Designing a nanobody against an SseB-like protein

The surface this nanobody covers on its target, a type III secretion system SseB-like protein from Micrococcales, includes an arginine-rich strand, the end of a helix leading into an acidic loop, and a largely nonpolar patch. All structures and outcomes here come from computer predictions of the interface, not from measurements.

Target sequence: MEGTEIAADDAAFRSDSLASALEAQDTVAVALALRNDGVIVPLLDVEGPVQVRVFRRGDADKYMLLLFSSAATYVTMVPEESDHRVLKYDAATLLEFLQQNVGVLEAVWFDVAGPHAMQAAPEDVIAALELPRAE

Starting nanobody: QVQLVESGGGLVQPGGSLRLSCAASGFTFGNFYNYWVRQAPGKGPEWLSHMSPKSGNTKYTDSVKGRFTISRDNAKNTLYLQMNSLKPDDTAVYYCVAITTDEDSYYYWGQGTQVTVSS

Co-folded model of the target and the binder:
């Protein structure tokens, strides 16, 4: 299985609503964008099954999950990589990943290399994704 | 043993200059993506600049472009941020960050150095 290697400006691999919410630094709007659209998730550049790229704090058993409003904001972080493998996660997929890994995640970052970075606790993202719809 | 230590912060008047340093130990800075990030009180973090490992290419956010310059001295394993034409809005804690996406993806984040721009 070859991952989908996407040009940085591919419209299918971005969330304009997430990008706008991050620019506004509006946590409610970020939660809505995650619930109603999605988020770009970086992948390991390895053979075999698709694996999410998480970043280990060098001397600790804690990890940082880096999420992006677009493939372009990921490319900006690591522009010299030969391949920028990403997927777009919907809310259900993101929630499942967070729930399975919350014990080792110390932070979630959105667009860590800009333009409008935001940090969140993994538990807060989980709570936002679990909110019931209004009746 | 692995550390990033920032220094060079302080109090400066508007229009002034500072040079921040970030000394790395336990790894080679030039093999990592290097970033400067700042965080003002009560605000989210702001990415300012980065330098790529292979090419040494630099990029800047619009708010600092033309005023700030990122550079690296590989012999000293040290990253720098030259900050000119400082404004009160530049008041923040400044962090250096190093990230690799090799097989074992790692990041390192320094403790930060305070910059205060005040008349």
């Amino acid at each position: 299985m070859e991952g989908t290697e996407i040009a940085a400006d591919d419209a299918a691999f971005r969330s304009d609503s997430l990008a706008s919410a991050l620019e506004a630094q509006d946590t409610v709007a970020v939660a809505l964008a995650l619930r109603n659209d999605g988020v770009i998730v970086p992948l390991l550049d390895v053979e075999g099954p698709v694996q999410v790229r998480v970043f280990r704090r060098g001397d600790a058993d804690k990890y940082m999950l880096l999420l992006f409003s677009s493939a372009a904001t990921y490319v900006t972080m690591v522009p010299e990589e030969s391949d920028h493998r990403v997927l777009k996660y919907d809310a259900a997929t993101l929630l499942e990943f967070l729930q399975q890994n919350v014990g080792v995640l110390e932070a979630v970052w959105f667009d860590v290399a800009g333009p409008h970075a935001m940090q969140a606790a993994p538990e807060d993202v989980i709570a936002a994704l679990e909110l019931p719809r209004a009746e | 043993q692995v550390q990033l230590v920032e220094s060079g912060g302080g109090l400066v008047q508007p229009g002034g200059s500072l040079r921040l340093s970030c000394a790395a130990s336990g790894f080679t800075f030039g093999n990592f993506y290097n970033y400067w990030v700042r965080q003002a009180p009560g605000k989210g973090p702001e990415w300012l600049s980065h330098m790529s490992p292979k090419s040494g290419n630099t990029k800047y956010t619009d708010s600092v472009k033309g005023r700030f310059t990122i550079s690296r001295d590989n012999a000293k394993n040290t990253l720098y941020l030259q900050m000119n034409s400082l404004k009160p809005d530049d008041t923040a804690v400044y962090y250096c960050v190093a990230i690799t996406t090799d097989e074992d993806s790692y990041y390192y984040w320094g403790q930060g150095t305070q910059v205060t721009v005040s008349s």

Numbering is sequential along each chain. The binder's CDR3 runs along the target's strand around F55 and R56, CDR1 and CDR2 meet the target's M77–E81 stretch, and the framework lies against target W109 and A113. Every mutation is made in the binder, and each variant is compared with the parent sequence, the best design up to that point.

1. What does T101I/Y107Q do in CDR3? It comes out far behind in the prediction, with no reliable binding pose. Binder T101 had hydrogen-bonded to target E81, which isoleucine's side chain cannot do. Binder Y107 had lain against target F55, R56, R57 and M64, a broad surface that glutamine may cover poorly. Either mutation could be responsible.

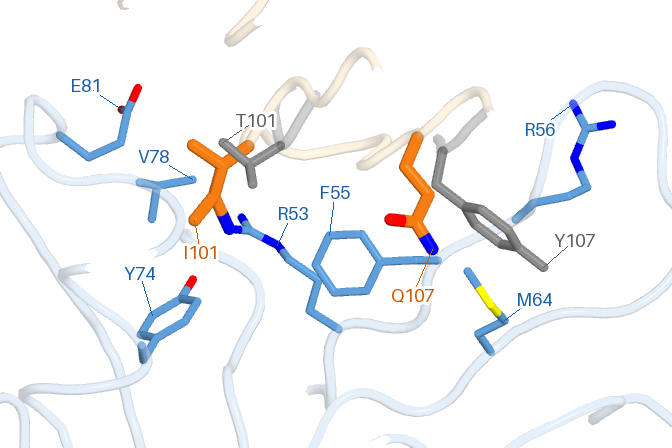
T101I/Y107Q near target F55, R56 and E81, with old side chains gray, new ones orange and target residues blue. The close-ups each come from a single predicted structure, whose polar contacts are dashed; the discussion ignores those that don't recur across predictions.

2. How does T101V/Y106R fare in the same loop? The pair is predicted to be helpful and becomes the parent sequence. Binder V101 gives up the hydrogen bond to target E81 but adds nonpolar contact with V78, and the binder backbone at 101 and 102 now bonds to target R53. Binder R106 stops resting on target R56, instead forming a salt bridge with D59 and a hydrogen bond to the G58 backbone. These gains may outweigh repulsion from R56, though neither mutation can be credited alone.

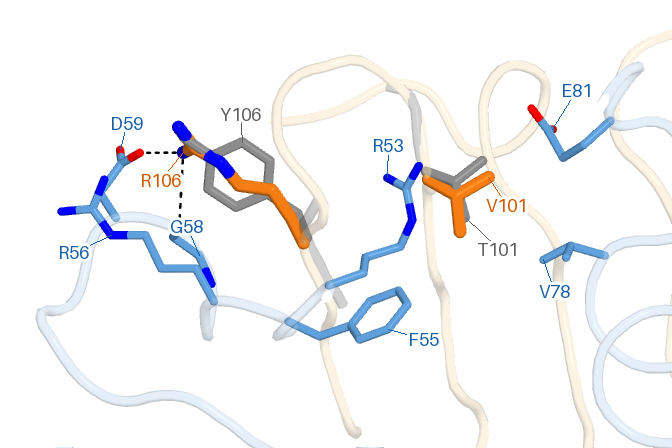
T101V/Y106R with target R53, R56, D59 and V78.

3. What follows from Y35V/Y107K? The variant is predicted to be very harmful and cannot be placed convincingly on the target. In CDR1, valine cannot supply Y35's hydrogen bond to the target's M77 backbone. Lysine at 107 removes an aromatic ring and would bring positive charge near target R56 and R57, another plausible cause.

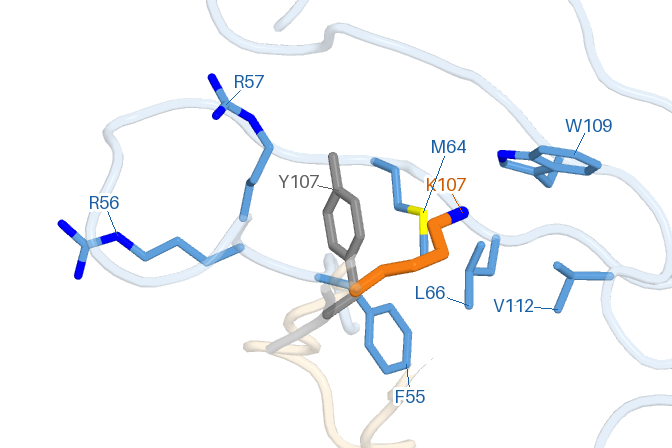
Y107K overlaid on the parent's pose, near target F55, R56 and R57.

4. Does the extra methyl group of S105T matter? Yes: it is predicted to be very harmful, leaving the pose uncertain. Binder S105, in CDR3, hydrogen-bonds to target R53, touches F55 and pairs its backbone with that of R56. Threonine keeps a hydroxyl, so the likelier problem is a branch crowding the closely paired chains.

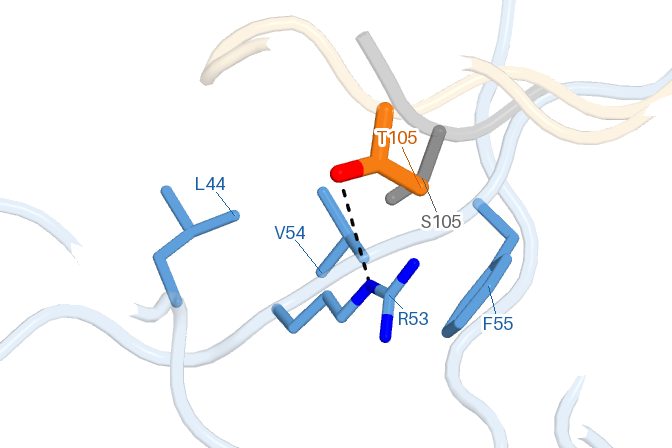
S105T beside target R53, V54 and F55.

5. What happens with Y35L in CDR1? It comes out ahead in the prediction and is carried forward. The tyrosine's contacts with target M77 disappear, and leucine settles against A113, a suitable nonpolar partner. Binder H50 now bonds to the target's M77 backbone and touches P79, apparently taking over the tyrosine's polar role.

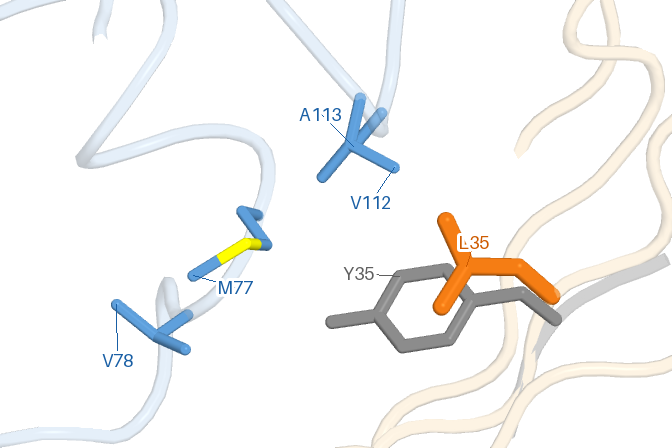
Y35L near target M77 and A113.

6. How does L35I/D104Y compare? It falls far behind in the prediction, without a dependable pose. Tyrosine at CDR3 position 104 cannot make the aspartate's salt bridge to target R56, and isoleucine at 35 may fit against target A113 less well than leucine. Their effects cannot be separated.

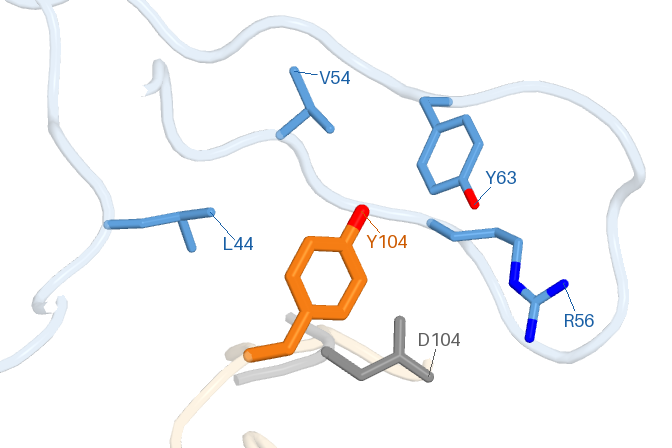
D104Y near target R56 and Y63.

7. What if CDR3 loses a hydroxyl through S105A? This is predicted to be very harmful, and no clear pose emerges. Alanine is unlikely to crowd anything, so the missing side-chain hydrogen bond to target R53 is the probable cause.

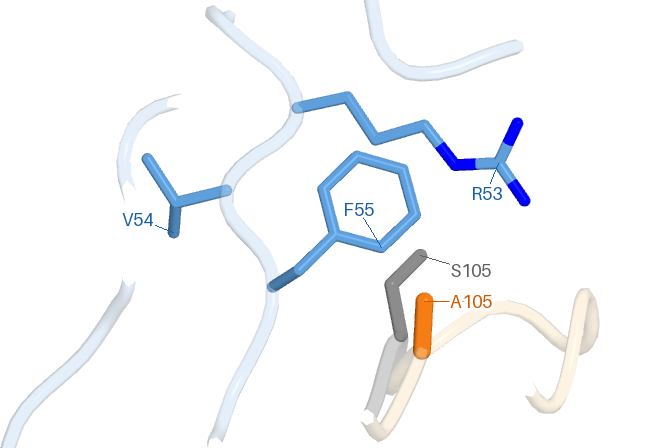
S105A with target R53, V54 and F55.

8. And S105G, which removes the side chain altogether? It too comes out far behind, its predicted placement unreliable. Glycine loses the serine's side-chain contacts with target R53 and F55, and its flexibility may loosen the backbone pairing with R56.

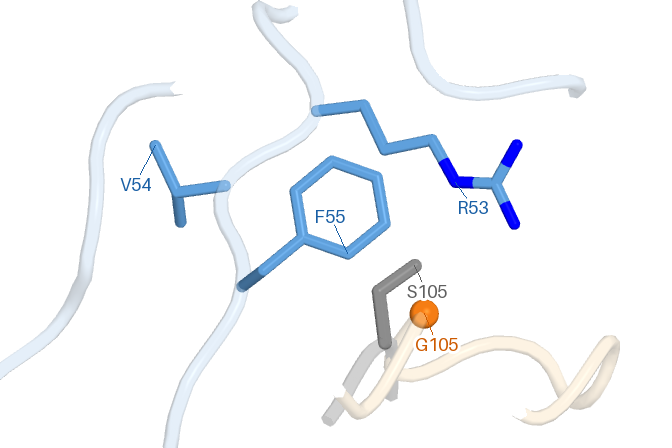
S105G beside target R53, V54 and F55.

9. Where does L35Y/S105N land? It comes out behind in the prediction. Binder N105 retains the serine's contacts, including the hydrogen bond to target R53, and Y35 regains its bond to the M77 backbone. However, position 35 leaves target A113, binder H50 loses its bond to M77, and binder D102 loses its bond to R53. Since Y35L helped earlier, undoing it may explain part of the decline.

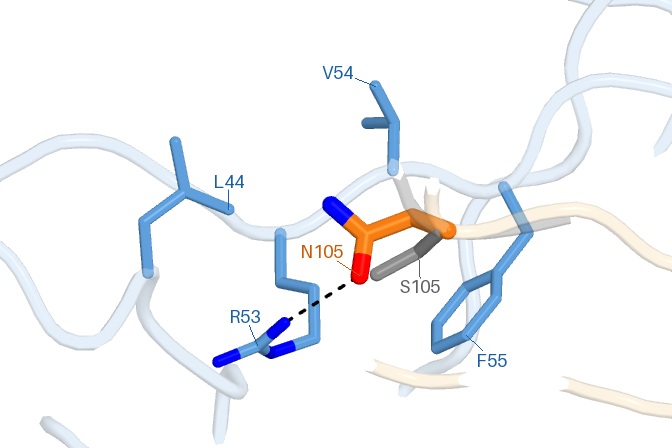
S105N near target L44, R53 and F55.

10. What comes of D102L/S105Y in CDR3? The prediction puts it far behind and finds no trustworthy pose. Binder D102 had bonded to target R53 through its backbone, which leucine could also do, although the negative charge is lost. A tyrosine ring is probably too bulky for the serine's place, but it is not tested alone.

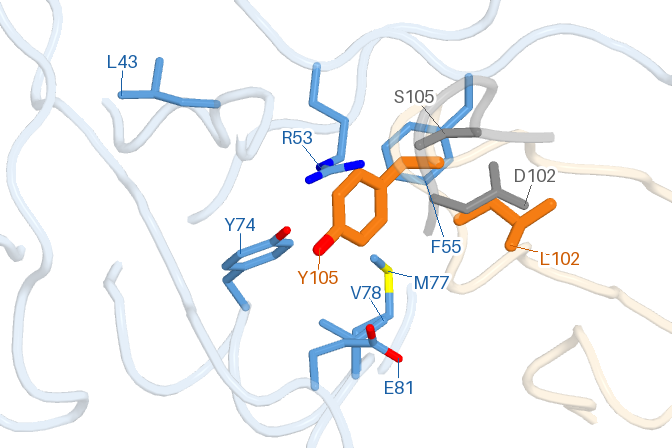
D102L/S105Y overlaid on the parent's pose, near target R53, F55 and E81.

11. What is the effect of L35Y/H50T, in CDR1 and CDR2? It is predicted to be helpful and becomes the parent sequence. Binder T50 drops the histidine's contacts with target M77 and P79, only grazing A113. Binder Y35 now both bonds to the target's M77 backbone and touches A113, while framework W47 gains contact with target W109 and V112. This design differs from variant 2 only by H50T, so threonine is favored alongside Y35, perhaps because it leaves its aromatic neighbors more room.

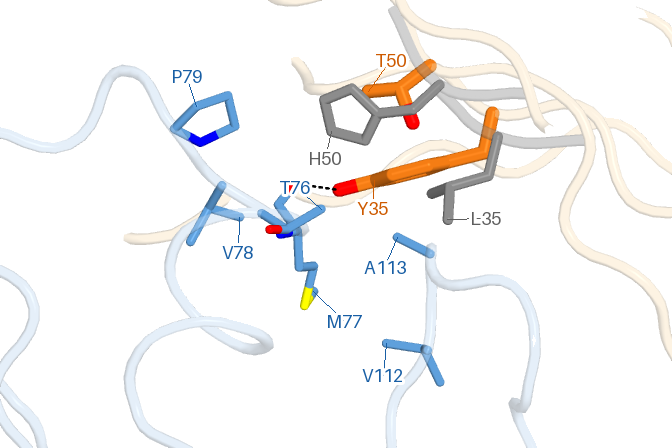
L35Y/H50T with target M77, P79, V112 and A113.

12. How do the nonpolar replacements T50I/D104F perform? They are predicted to be very harmful, with no settled pose. Binder T50 only brushed target A113, and D104 only brushed R56, so lost contacts do not explain the result. Added bulk or an altered loop shape might.

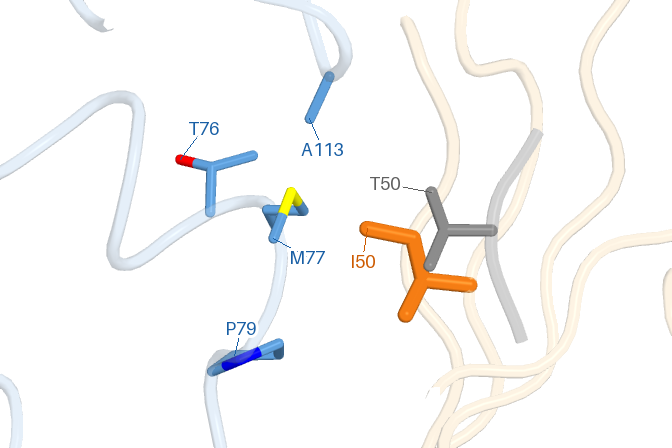
T50I near target M77, P79 and A113.

13. What does R106Y/Y107L bring to CDR3? It comes out behind in the prediction. Position 106 loses its salt bridge to target D59. Binder L107 keeps contact with target F55 and M64, reaches L66 and still pairs with the R56 backbone, but lacks the tyrosine's hydrogen bonds to G58 and E106. Binder W47 also leaves target W109 and V112, and K54 loses its bond to E80. New contacts elsewhere, such as binder Y108 against target R57, apparently do not compensate.

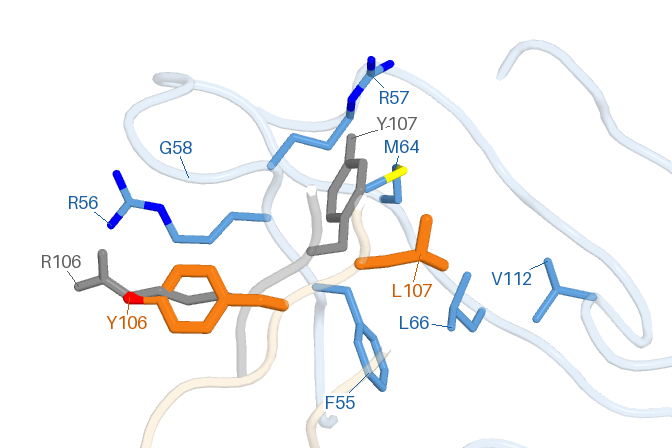
R106Y/Y107L with target F55, R56, G58 and M64.

14. How does Y35L/K54Y turn out? It trails far behind in the prediction. In CDR2, Y54 keeps the lysine's contacts with target E80, though without the complementary charge. Binder L35 loses the bond to target M77 and scarcely reaches A113, while W47 trades target W109 and V112 for G114. Leucine helped when H50 could bond to M77, so its value may depend on that neighbor. K54Y could also contribute.

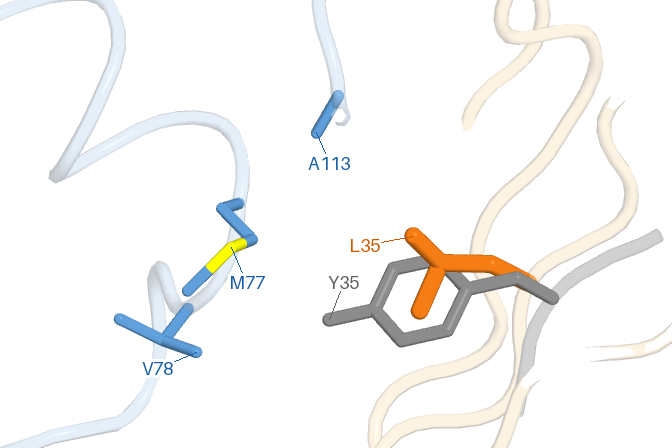
Y35L beside target M77, V78 and A113.

15. What about S52D/V101L? The pair is predicted to be very harmful and yields no credible pose. Binder S52, in CDR2, had rested on target E80, which would probably repel an aspartate. Leucine may also overfill the valine's space among target R53, F55, V78 and E81.

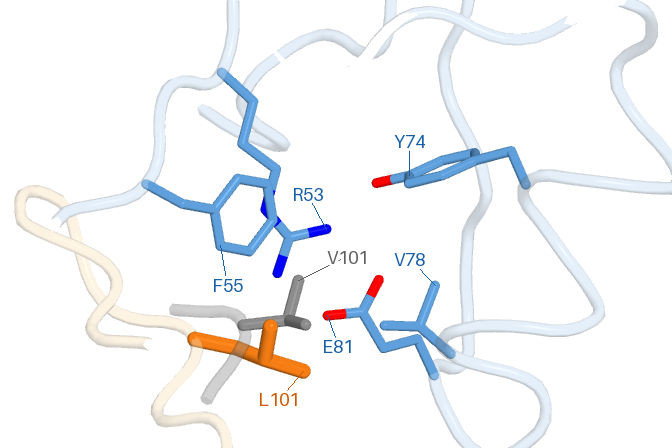
V101L among target R53, F55, V78 and E81.

16. What results from S55H/S105V? It comes out far behind in the prediction, again with an uncertain pose. In CDR2, histidine may not reproduce the serine's short-reach hydrogen bond to target E80. Valine at 105 is branched and cannot hydrogen-bond to target R53, combining both drawbacks suspected earlier. The blame cannot be assigned to either alone.

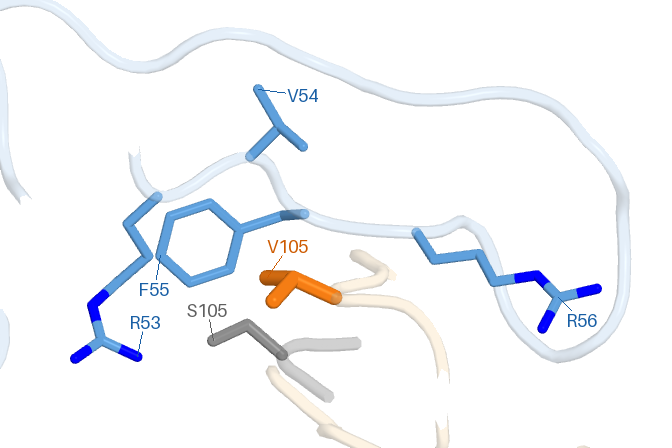
S105V overlaid on the parent's pose, near target R53, F55 and R56.

The best design overall is variant 11, which carries H50T/T101V/Y106R relative to the start. It comes out far ahead of the starting nanobody in the prediction, with a confidently modelled interface.

Final nanobody: QVQLVESGGGLVQPGGSLRLSCAASGFTFGNFYNYWVRQAPGKGPEWLSTMSPKSGNTKYTDSVKGRFTISRDNAKNTLYLQMNSLKPDDTAVYYCVAITVDEDSRYYWGQGTQVTVSS

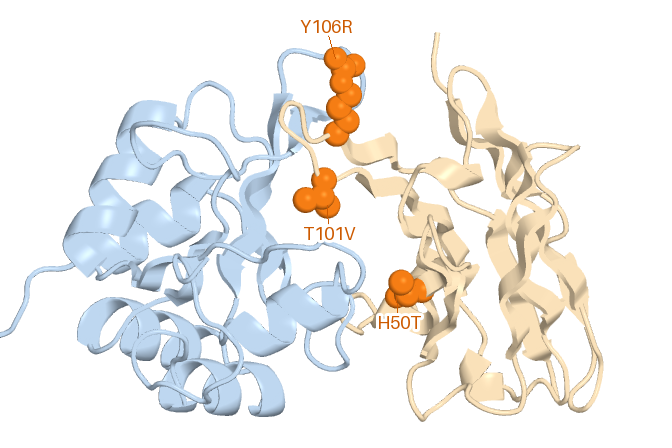
The whole final complex, target in pale blue and binder in pale orange, with side chains that differ from the start as orange spheres.

What does this target want from a binder? The predictions favor a CDR3 whose backbone pairs with target R56 and G58. The clearest preference is at binder position 105, for a small, unbranched hydrogen-bonding side chain facing target R53: threonine, alanine and glycine each fall far behind serine. Binder Y107 offers a broad ring to target F55 and M64 and a hydrogen bond to E106. Compact, nonpolar V101 and an R106 that reaches target D59 are favored as a pair.

Elsewhere, the predictions favor a hydrogen-bond donor to the target's M77 backbone, best supplied by binder Y35 beside a small T50, with W47 lying on the nonpolar patch. Binder Y33, S52, K54 and S55 hold the acidic loop around target E80 and E81. They argue against removing the ring at binder 107, enlarging V101, putting aromatics at 104 or placing an acid beside target E80, although each of these warnings rests on paired mutations.